# Tuning a nanobody against an Amycolatopsis PE family protein

The starting design is a 115-residue nanobody that sits against a helical surface of a PE family protein from Amycolatopsis. The target sequence may represent just one domain. Every structure and binding outcome here is a computer prediction, with no experiment behind it.

Target: MNASAPDDVRALLARLHTQLRLLIPALTITEGGRQAEVLLARLRESTNEAARTLSAVEPIVLAAIEEALRHAVAREHDEARTELLNAYHRLSVLIHREPRREEAAHERTRRWSISDTHPRADTG

Starting nanobody: EVQLVESGGGLVQTGDSLRLSCAASGSISSVPSWAWFRQAPGKQRELVARVGTIFGPQYADFAKVRFTISRDTAKQTVYLQMSSLRPEDTAVYYCAVFPSSLDYWGQGTQVTVSS

Co-folded model of the target and the binder:
């Protein structure tokens, strides 16, 4: 599915969302087992590959993942989990804001950094 | 409350260099991610460069060779060194800070590159 940049971005966000959904409960396990370490390595690799795109589209998510990885290296799993939850919740909002299957009528993600009440205006 | 103040923009000639600065006023309790974005008239805002805490700096393709992002954590300041400027670099440049729960944007500084 190499259609357009928006479709590629949507697929990227969905993959990261799935990785976060699996990792967060794995970090709750006291033993910090191999599953959590595998999922952390996978998240690090996926995020590194996507860092430029995330910086352009969802820099808050990238920042949250970076903080989580920094905490995980320091074995601060509760703090890492908090940042992963921040990233997960932001991705959930973005994914649910996308139009159903129709790219359609109101492209809120492309304009939603503008204003909450003023549609499409780029005035501050 | 945090405010970002950009400076260093202006009118320059093709081939010139400029250094943009962005200072945060107020207390930032964690080490944030910093970024520069730009928006030319009639175009969408686009990433120029970002510096985070884990991954190295990210640059847009147009910026990889000619621009350098750097930061001074003690001064709560981020810089964008721009070299070999071209007319297509004409835009309002915005700095941004992305703490995990908040995002802050500056008001922008105009860069105009004449032929």

Numbering runs sequentially along each chain and follows no antibody scheme. Mutations always refer to the binder.

Of the binder's three recognition loops, CDR1 hydrogen-bonds to target Glu66, CDR2 spreads over the stretch from target Arg44 to Leu69, and CDR3 reaches target Pro59, Ile60 and Glu83. In the framework, binder Leu47 rests on target Ser55 and Ala56, while binder Lys64 lies near the similarly charged target Arg52.

Each candidate is compared with the working design, the best so far.

## 1. Positions 55 and 98

Phe55 in CDR2 lies against target Arg44, Thr47, Asn48, Leu62, Glu66 and Leu69, while Phe98 in CDR3 covers target Pro59 and Ile60. What do p.Phe55Leu and p.Phe98Glu do?

Result: Predicted binding is much weaker, and the candidate has no reliable placement. Leucine may underfill the first site and glutamate may suit the nonpolar second one poorly, but their effects cannot be separated.

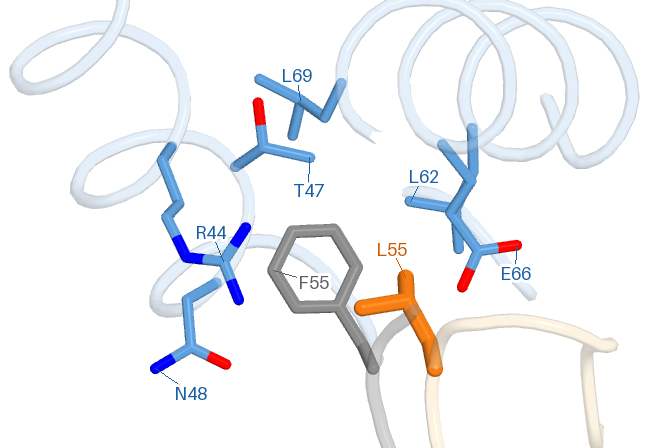
Mutation p.Phe55Leu on the earlier pose near target Arg44, Leu62 and Leu69, with the old side chain gray, the new one orange and target residues blue. Here and below, any dashes link polar atoms that lie close in one sampled model; the text follows the consensus of the predictions, so the two can differ.

## 2. Positions 52 and 59

In CDR2, Gly52 grazes target Glu66 and Tyr59 grazes target Arg52. How do p.Gly52Asn and p.Tyr59Glu fare?

Result: Predicted affinity falls sharply, leaving the binding position uncertain. Such light contacts explain little, though glycine can allow tight fits and backbone angles that other residues cannot.

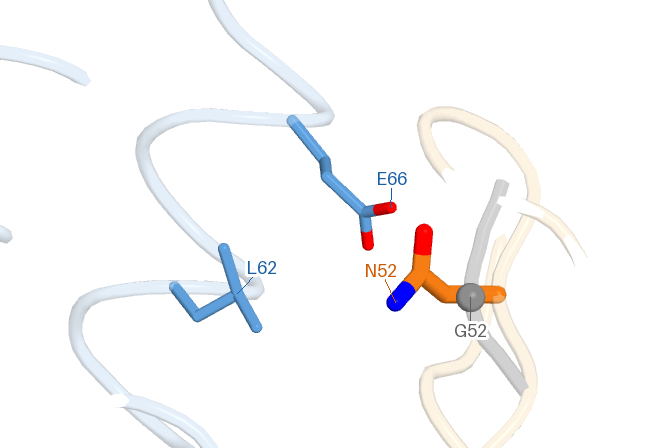
Mutation p.Gly52Asn on the earlier pose, with target Leu62 and Glu66.

## 3. Positions 52 and 98

What if p.Gly52Ser adds a small side chain beside target Glu66, while p.Phe98Arg replaces the ring on target Pro59 and Ile60?

Result: The pair is predicted to be strongly deleterious, and no clear complex emerges. Crowding in CDR2 or a charge on the nonpolar patch could be responsible.

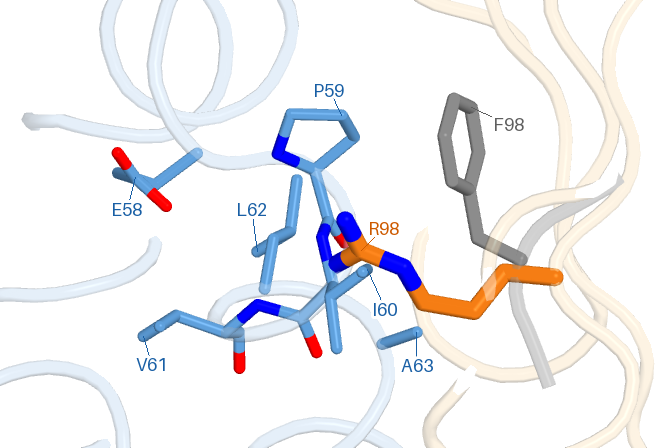
Mutation p.Phe98Arg on the earlier pose, with target Pro59 and Ile60.

## 4. Positions 52, 53 and 103

Gly52 and Thr53 in CDR2 skim target Glu66, Thr53 also skims target Glu67, and Asp103 in CDR3 brushes target Ile60. What follows from the less polar p.Gly52Leu, p.Thr53Val and p.Asp103Ala?

Result: The modelled interaction gets far weaker, with no dependable pose. Leucine's bulk is one suspect, and the loss of a hydroxyl near acidic residues is another.

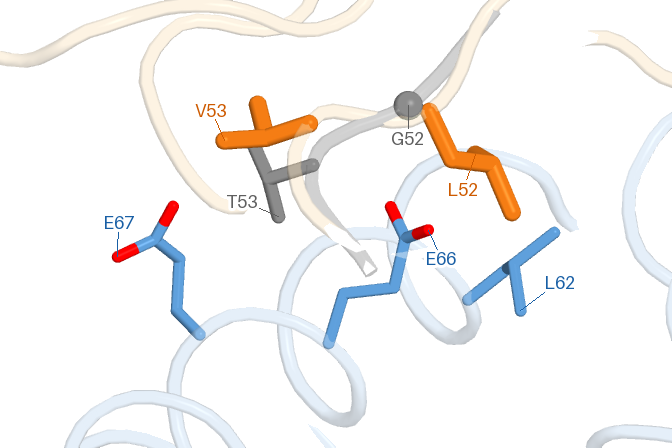
Mutations p.Thr53Val and p.Gly52Leu on the earlier pose, with target Leu62, Glu66 and Glu67.

## 5. Positions 52 and 55

Gly52 borders target Glu66, and Phe55 spans the surface from target Arg44 to Leu69. What is the effect of p.Gly52Ala with p.Phe55Leu?

Result: Predicted binding is again much weaker, and the arrangement is unresolved. Even an added methyl group or an aliphatic substitute for the ring may disturb this loop.

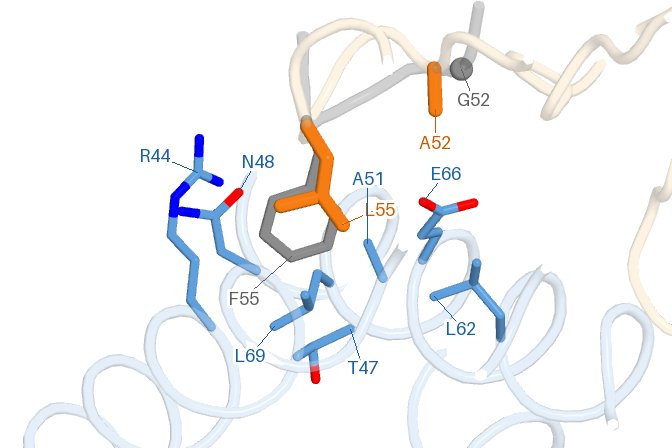
Mutations p.Phe55Leu and p.Gly52Ala, with target Arg44, Leu62, Glu66 and Leu69.

## 6. Positions 33 and 54

Ser33 in CDR1 hydrogen-bonds to target Glu66. Ile54 in CDR2 leans on that glutamate and bonds to it through the backbone. Where do p.Ser33Gly and p.Ile54Leu lead?

Result: Predicted affinity drops steeply, and the binder cannot be placed with confidence. Glycine may loosen CDR1, while leucine's different branching may alter the fit of CDR2.

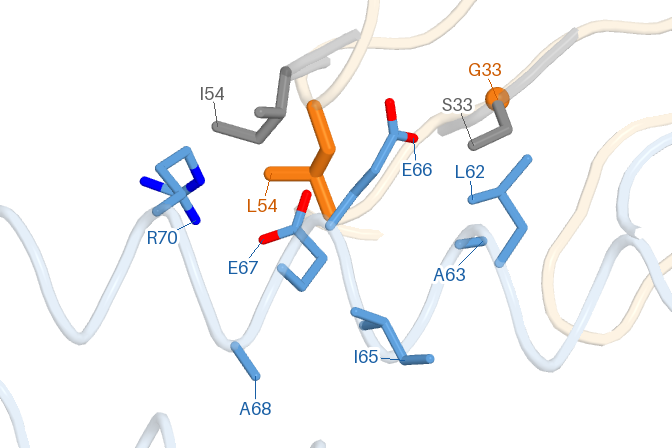
Mutations p.Ile54Leu and p.Ser33Gly on the earlier pose, with target Glu66, Glu67 and Arg70.

## 7. Positions 52, 54 and 59

Gly52 and Ile54 both meet target Glu66, and Tyr59 lightly touches target Arg52. How does CDR2 respond to p.Gly52Ser, p.Ile54Thr and p.Tyr59Phe?

Result: The combination is predicted to be highly deleterious and yields no trustworthy pose. Threonine offers less packing surface than isoleucine, although the lost glycine is also a plausible cause.

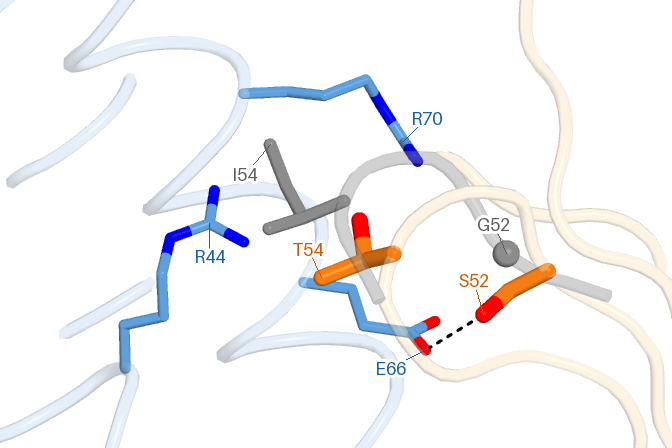
Mutations p.Ile54Thr and p.Gly52Ser, with target Arg44, Glu66 and Arg70.

## 8. Positions 52 and 98

What happens when p.Gly52Tyr puts a ring beside target Glu66 and p.Phe98Leu takes one off target Pro59 and Ile60?

Result: The modelled interaction weakens greatly, with no settled orientation. Every Gly52 replacement so far has fared this way, suggesting little room there, though none comes alone.

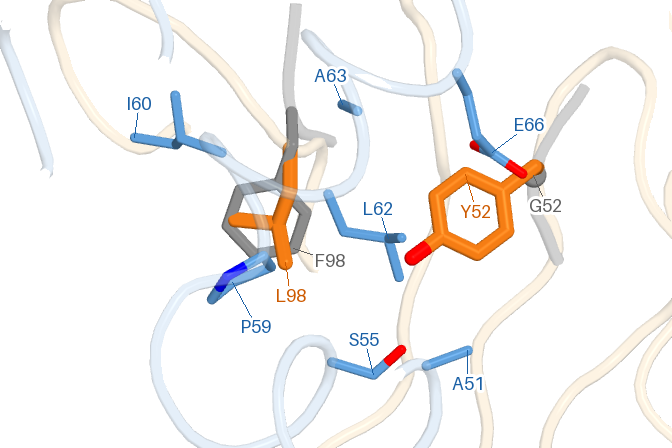
Mutations p.Phe98Leu and p.Gly52Tyr on the earlier pose, with target Pro59, Ile60 and Glu66.

## 9. Positions 31, 53 and 100

Val31 in CDR1 brushes target Glu67, Thr53 skims target Glu66 and Glu67, and Ser100 in CDR3 hydrogen-bonds to target Glu83. What comes of p.Val31Thr, p.Thr53Ser and p.Ser100Arg?

Result: Predicted binding is stronger, and this candidate becomes the working design. The pose shifts, and Thr31 hydrogen-bonds to target Glu67 and Arg70 while resting against the arginine. Ser53 just touches target Glu66. Arg100 gives up the hydrogen bond and only grazes target Ile60, Glu83 and Asn86.

Threonine resembles valine but adds a hydroxyl suited to charged neighbors. That may explain the gain, although no candidate isolates it.

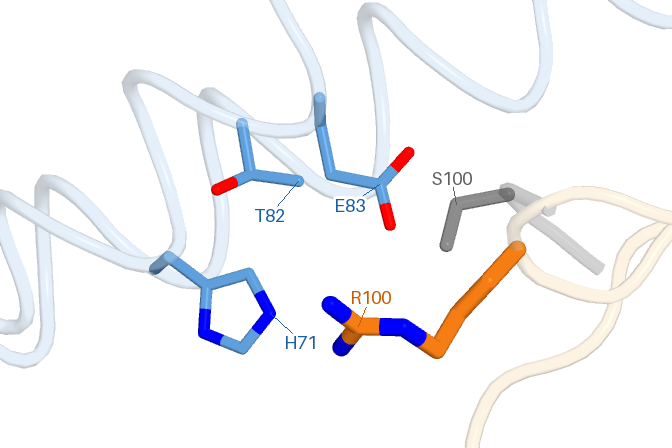
Mutation p.Ser100Arg near target His71, Thr82 and Glu83, with the old binder laid onto the new pose.

## 10. Positions 50, 54 and 102

Arg50 in CDR2 forms a salt bridge with target Glu66 and lies on target Ser55 and Leu62. Ile54 now contacts target Glu66, Leu69 and Arg70, and Leu102 in CDR3 brushes target Ile60. What do p.Arg50Pro, p.Ile54Tyr and p.Leu102Arg do together?

Result: Predicted affinity falls a long way, and the pose moves. Pro50 keeps only the contact with target Ser55, Tyr54 extends to target Arg44, and Arg102 finds no steady partner.

Binder Phe55 loses target Arg44 and its backbone bond to target Glu66, and binder Thr31 loses its bond to target Arg70. New contacts include binder Ser30 on target Arg70 and a backbone bond from binder Gly56 to target Asn48. These apparently cannot offset the losses around the glutamate.

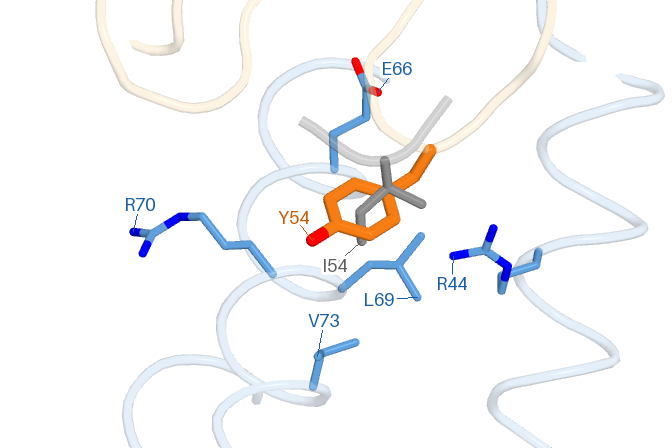
Mutation p.Ile54Tyr, with target Arg44, Glu66, Leu69 and Arg70.

## 11. Positions 50, 55 and 98

Arg50 pairs with target Glu66, Phe55 lies across target Leu62 and Leu69, and Phe98 covers target Pro59, Ile60 and Ala63. How do p.Arg50Pro, p.Phe55Arg and p.Phe98Ala perform?

Result: Predicted binding is far weaker, with no convincing complex. Removing the salt bridge and both rings probably takes away much of the interface.

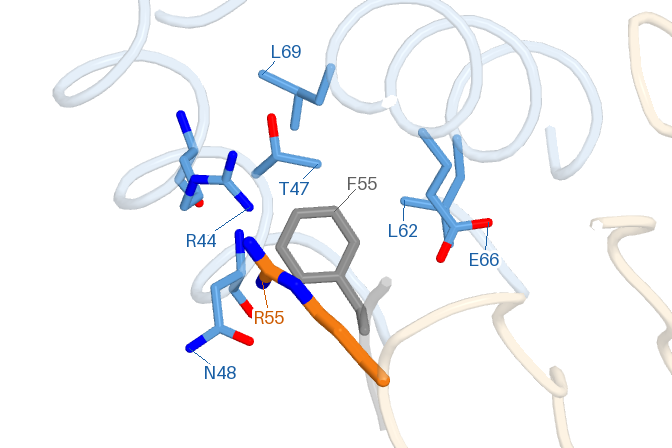
Mutation p.Phe55Arg on the earlier pose, with target Arg44, Leu62 and Leu69.

## 12. Positions 29 and 98

Ser29 in CDR1 only skims target Glu67, whereas Phe98 rests on target Pro59, Ile60 and Ala63. What changes with p.Ser29Leu and p.Phe98Arg?

Result: The pair is predicted to be severely deleterious, and its placement is uncertain. Since Ser29 makes so little contact, the lost ring seems the likelier cause.

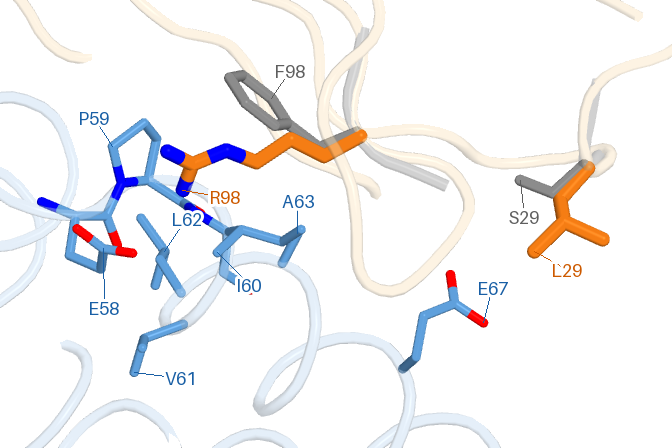
Mutations p.Phe98Arg and p.Ser29Leu on the earlier pose, with target Pro59, Ile60 and Glu67.

## 13. Positions 32 and 56

Neither Pro32 in CDR1 nor Gly56 in CDR2 holds a steady target contact. What happens when p.Pro32Ala removes one proline and p.Gly56Pro adds another?

Result: Predicted affinity rises greatly, and both mutations join the working design. The pose shifts, Ala32 brushes target Glu67, and Pro56 brushes target Asn48. Binder Gln58 gains a hydrogen bond to the backbone of target Arg52.

These modest contacts hardly explain so large a gain. Alanine may let CDR1 relax, and proline may hold CDR2 in a favorable shape next to binder Phe55, but the contributions are not separated.

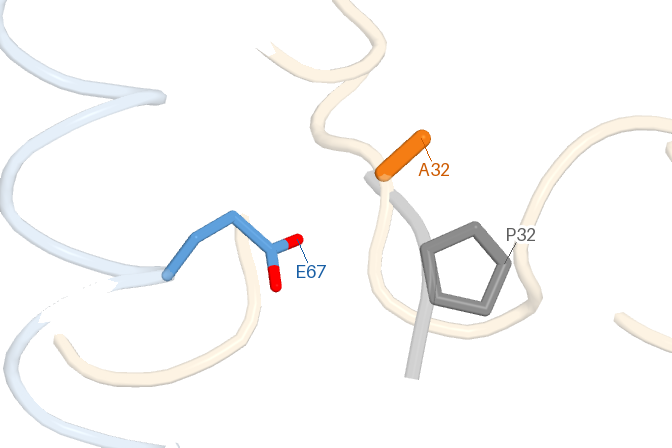
Mutation p.Pro32Ala, with target Glu67.

## 14. Positions 33 and 99

Ser33 now only grazes target Ala63 and Glu66, and Pro99 in CDR3 has no lasting contact. What is the effect of p.Ser33Ala and p.Pro99Gln?

Result: The pair is predicted to be neutral, so the working design stays. Ala33 keeps the same light contacts, Gln99 just reaches target Glu67, and the backbone of binder Arg100 bonds to that glutamate. The serine hydroxyl appears dispensable in this pose.

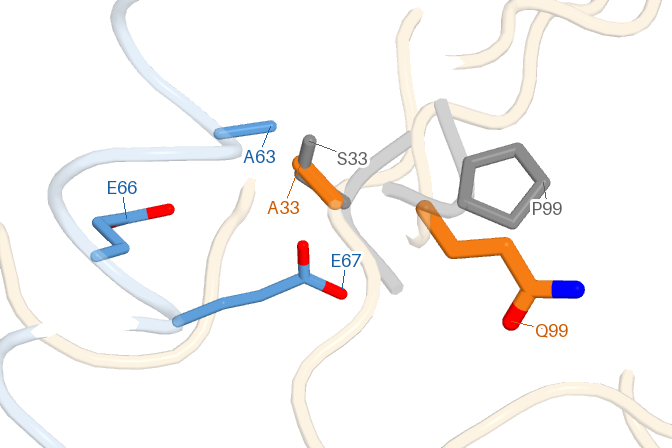
Mutations p.Ser33Ala and p.Pro99Gln, with target Ala63, Glu66 and Glu67.

## 15. Positions 101 and 103

In CDR3, Ser101 rests against and hydrogen-bonds to target Asn86, while Asp103 lies on target Ile60. Where do the smaller residues of p.Ser101Gly and p.Asp103Ala lead?

Result: Predicted binding is essentially unchanged, and neither mutation is kept. Gly101 loses target Asn86 and brushes target Ile60, on which Ala103 still rests. The hydrogen bond may be worth little, or alanine's better match to isoleucine may offset its loss.

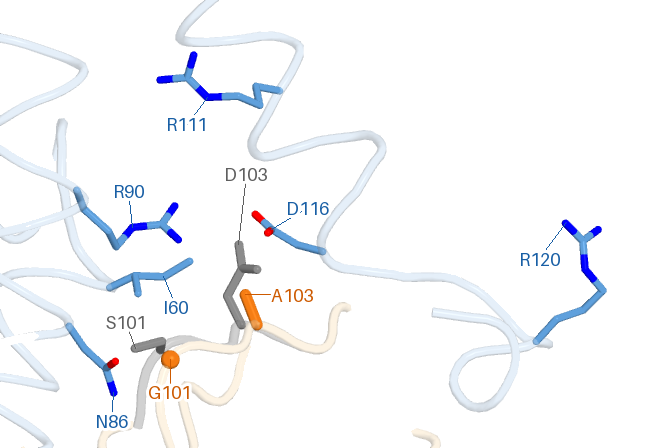
Mutations p.Ser101Gly and p.Asp103Ala, with target Ile60, Asn86 and Arg90.

## 16. Positions 31, 55 and 59

Thr31 bonds to target Glu67 and leans on target Arg70, Phe55 spans target Arg44 to Leu69, and Tyr59 grazes target Arg52. How do p.Thr31Ile, p.Phe55His and p.Tyr59Arg fare?

Result: The modelled interaction gets much weaker, without a credible pose. Isoleucine lacks the hydroxyl, histidine is more polar than phenylalanine, and arginine could repel target Arg52. Any of these may contribute.

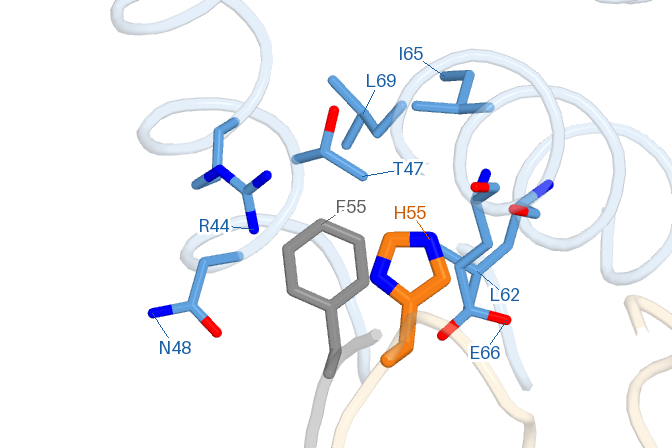
Mutation p.Phe55His on the earlier pose, with target Arg44, Leu62 and Leu69.

## 17. Positions 50, 53 and 98

Arg50's salt bridge and Ser53's backbone both engage target Glu66, while Phe98 covers target Pro59 and Ile60. What follows from p.Arg50Lys, p.Ser53Asn and p.Phe98Lys?

Result: Predicted affinity falls heavily, and no firm placement is found. Lysine keeps the charge at position 50 but lacks arginine's flat bonding group, and at position 98 it probably replaces the ring poorly.

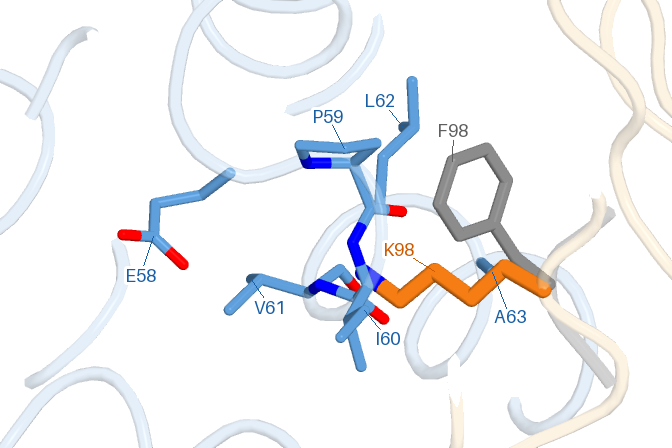
Mutation p.Phe98Lys on the earlier pose, with target Pro59, Ile60 and Ala63.

## 18. Positions 53, 55 and 98

Ser53 bonds to target Glu66 through its backbone, Phe55 lies over target Leu62 and Leu69, and Phe98 over target Pro59 and Ile60. What comes of p.Ser53Tyr, p.Phe55Ser and p.Phe98Ile?

Result: Predicted binding is far weaker, and the pose is undetermined. Tyrosine may crowd CDR2, while serine and isoleucine probably cannot reproduce the rings' broad packing.

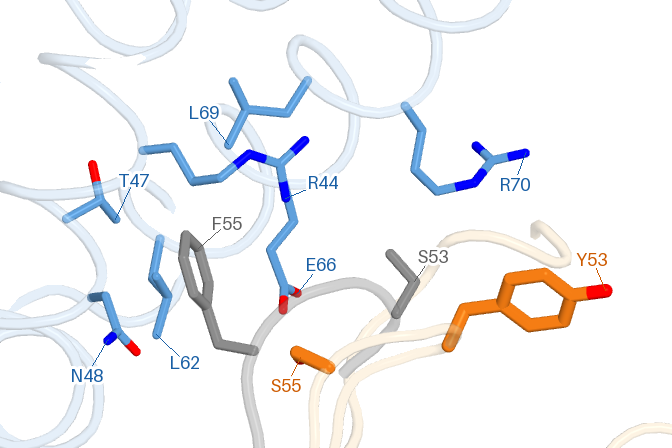
Mutations p.Phe55Ser and p.Ser53Tyr on the earlier pose, with target Leu62, Glu66, Leu69 and Arg70.

## What the predictions favor

The best design is candidate 13, carrying p.Val31Thr, p.Pro32Ala, p.Thr53Ser, p.Gly56Pro and p.Ser100Arg. Its interface is modelled with confidence, and its predicted binding is much stronger than that of the starting design.

Final nanobody: EVQLVESGGGLVQTGDSLRLSCAASGSISSTASWAWFRQAPGKQRELVARVGSIFPPQYADFAKVRFTISRDTAKQTVYLQMSSLRPEDTAVYYCAVFPRSLDYWGQGTQVTVSS

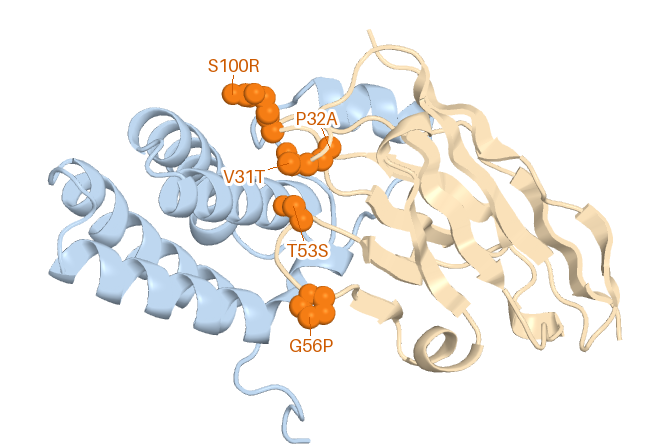
The whole final complex, with the target pale blue, the binder pale orange and side chains that differ from the start as orange spheres.

Target Glu66 is the polar center of the site. The predictions favor binder Arg50 as its salt-bridge partner, with backbone hydrogen bonds from binder Ser53, Ile54 and Phe55. They also favor two aromatic anchors: binder Phe55 on the surface around target Leu62 and Leu69, and binder Phe98 on target Pro59 and Ile60.

Around this core, the preferred design has a small hydroxyl-bearing residue at binder position 31 for target Glu67 and Arg70, together with alanine at 32 and proline at 56. Binder Leu47 covers target Ser55 and Ala56, and binder Gln58 and Asp61 engage target Arg52. Binder positions 33, 99, 101 and 103 appear more tolerant.

The predictions argue against adding a side chain at binder Gly52 or replacing binder Arg50, Ile54, Phe55 or Phe98, even with similar residues. Those changes always come with others, so the case against each rests on a repeated pattern and not on an isolated test.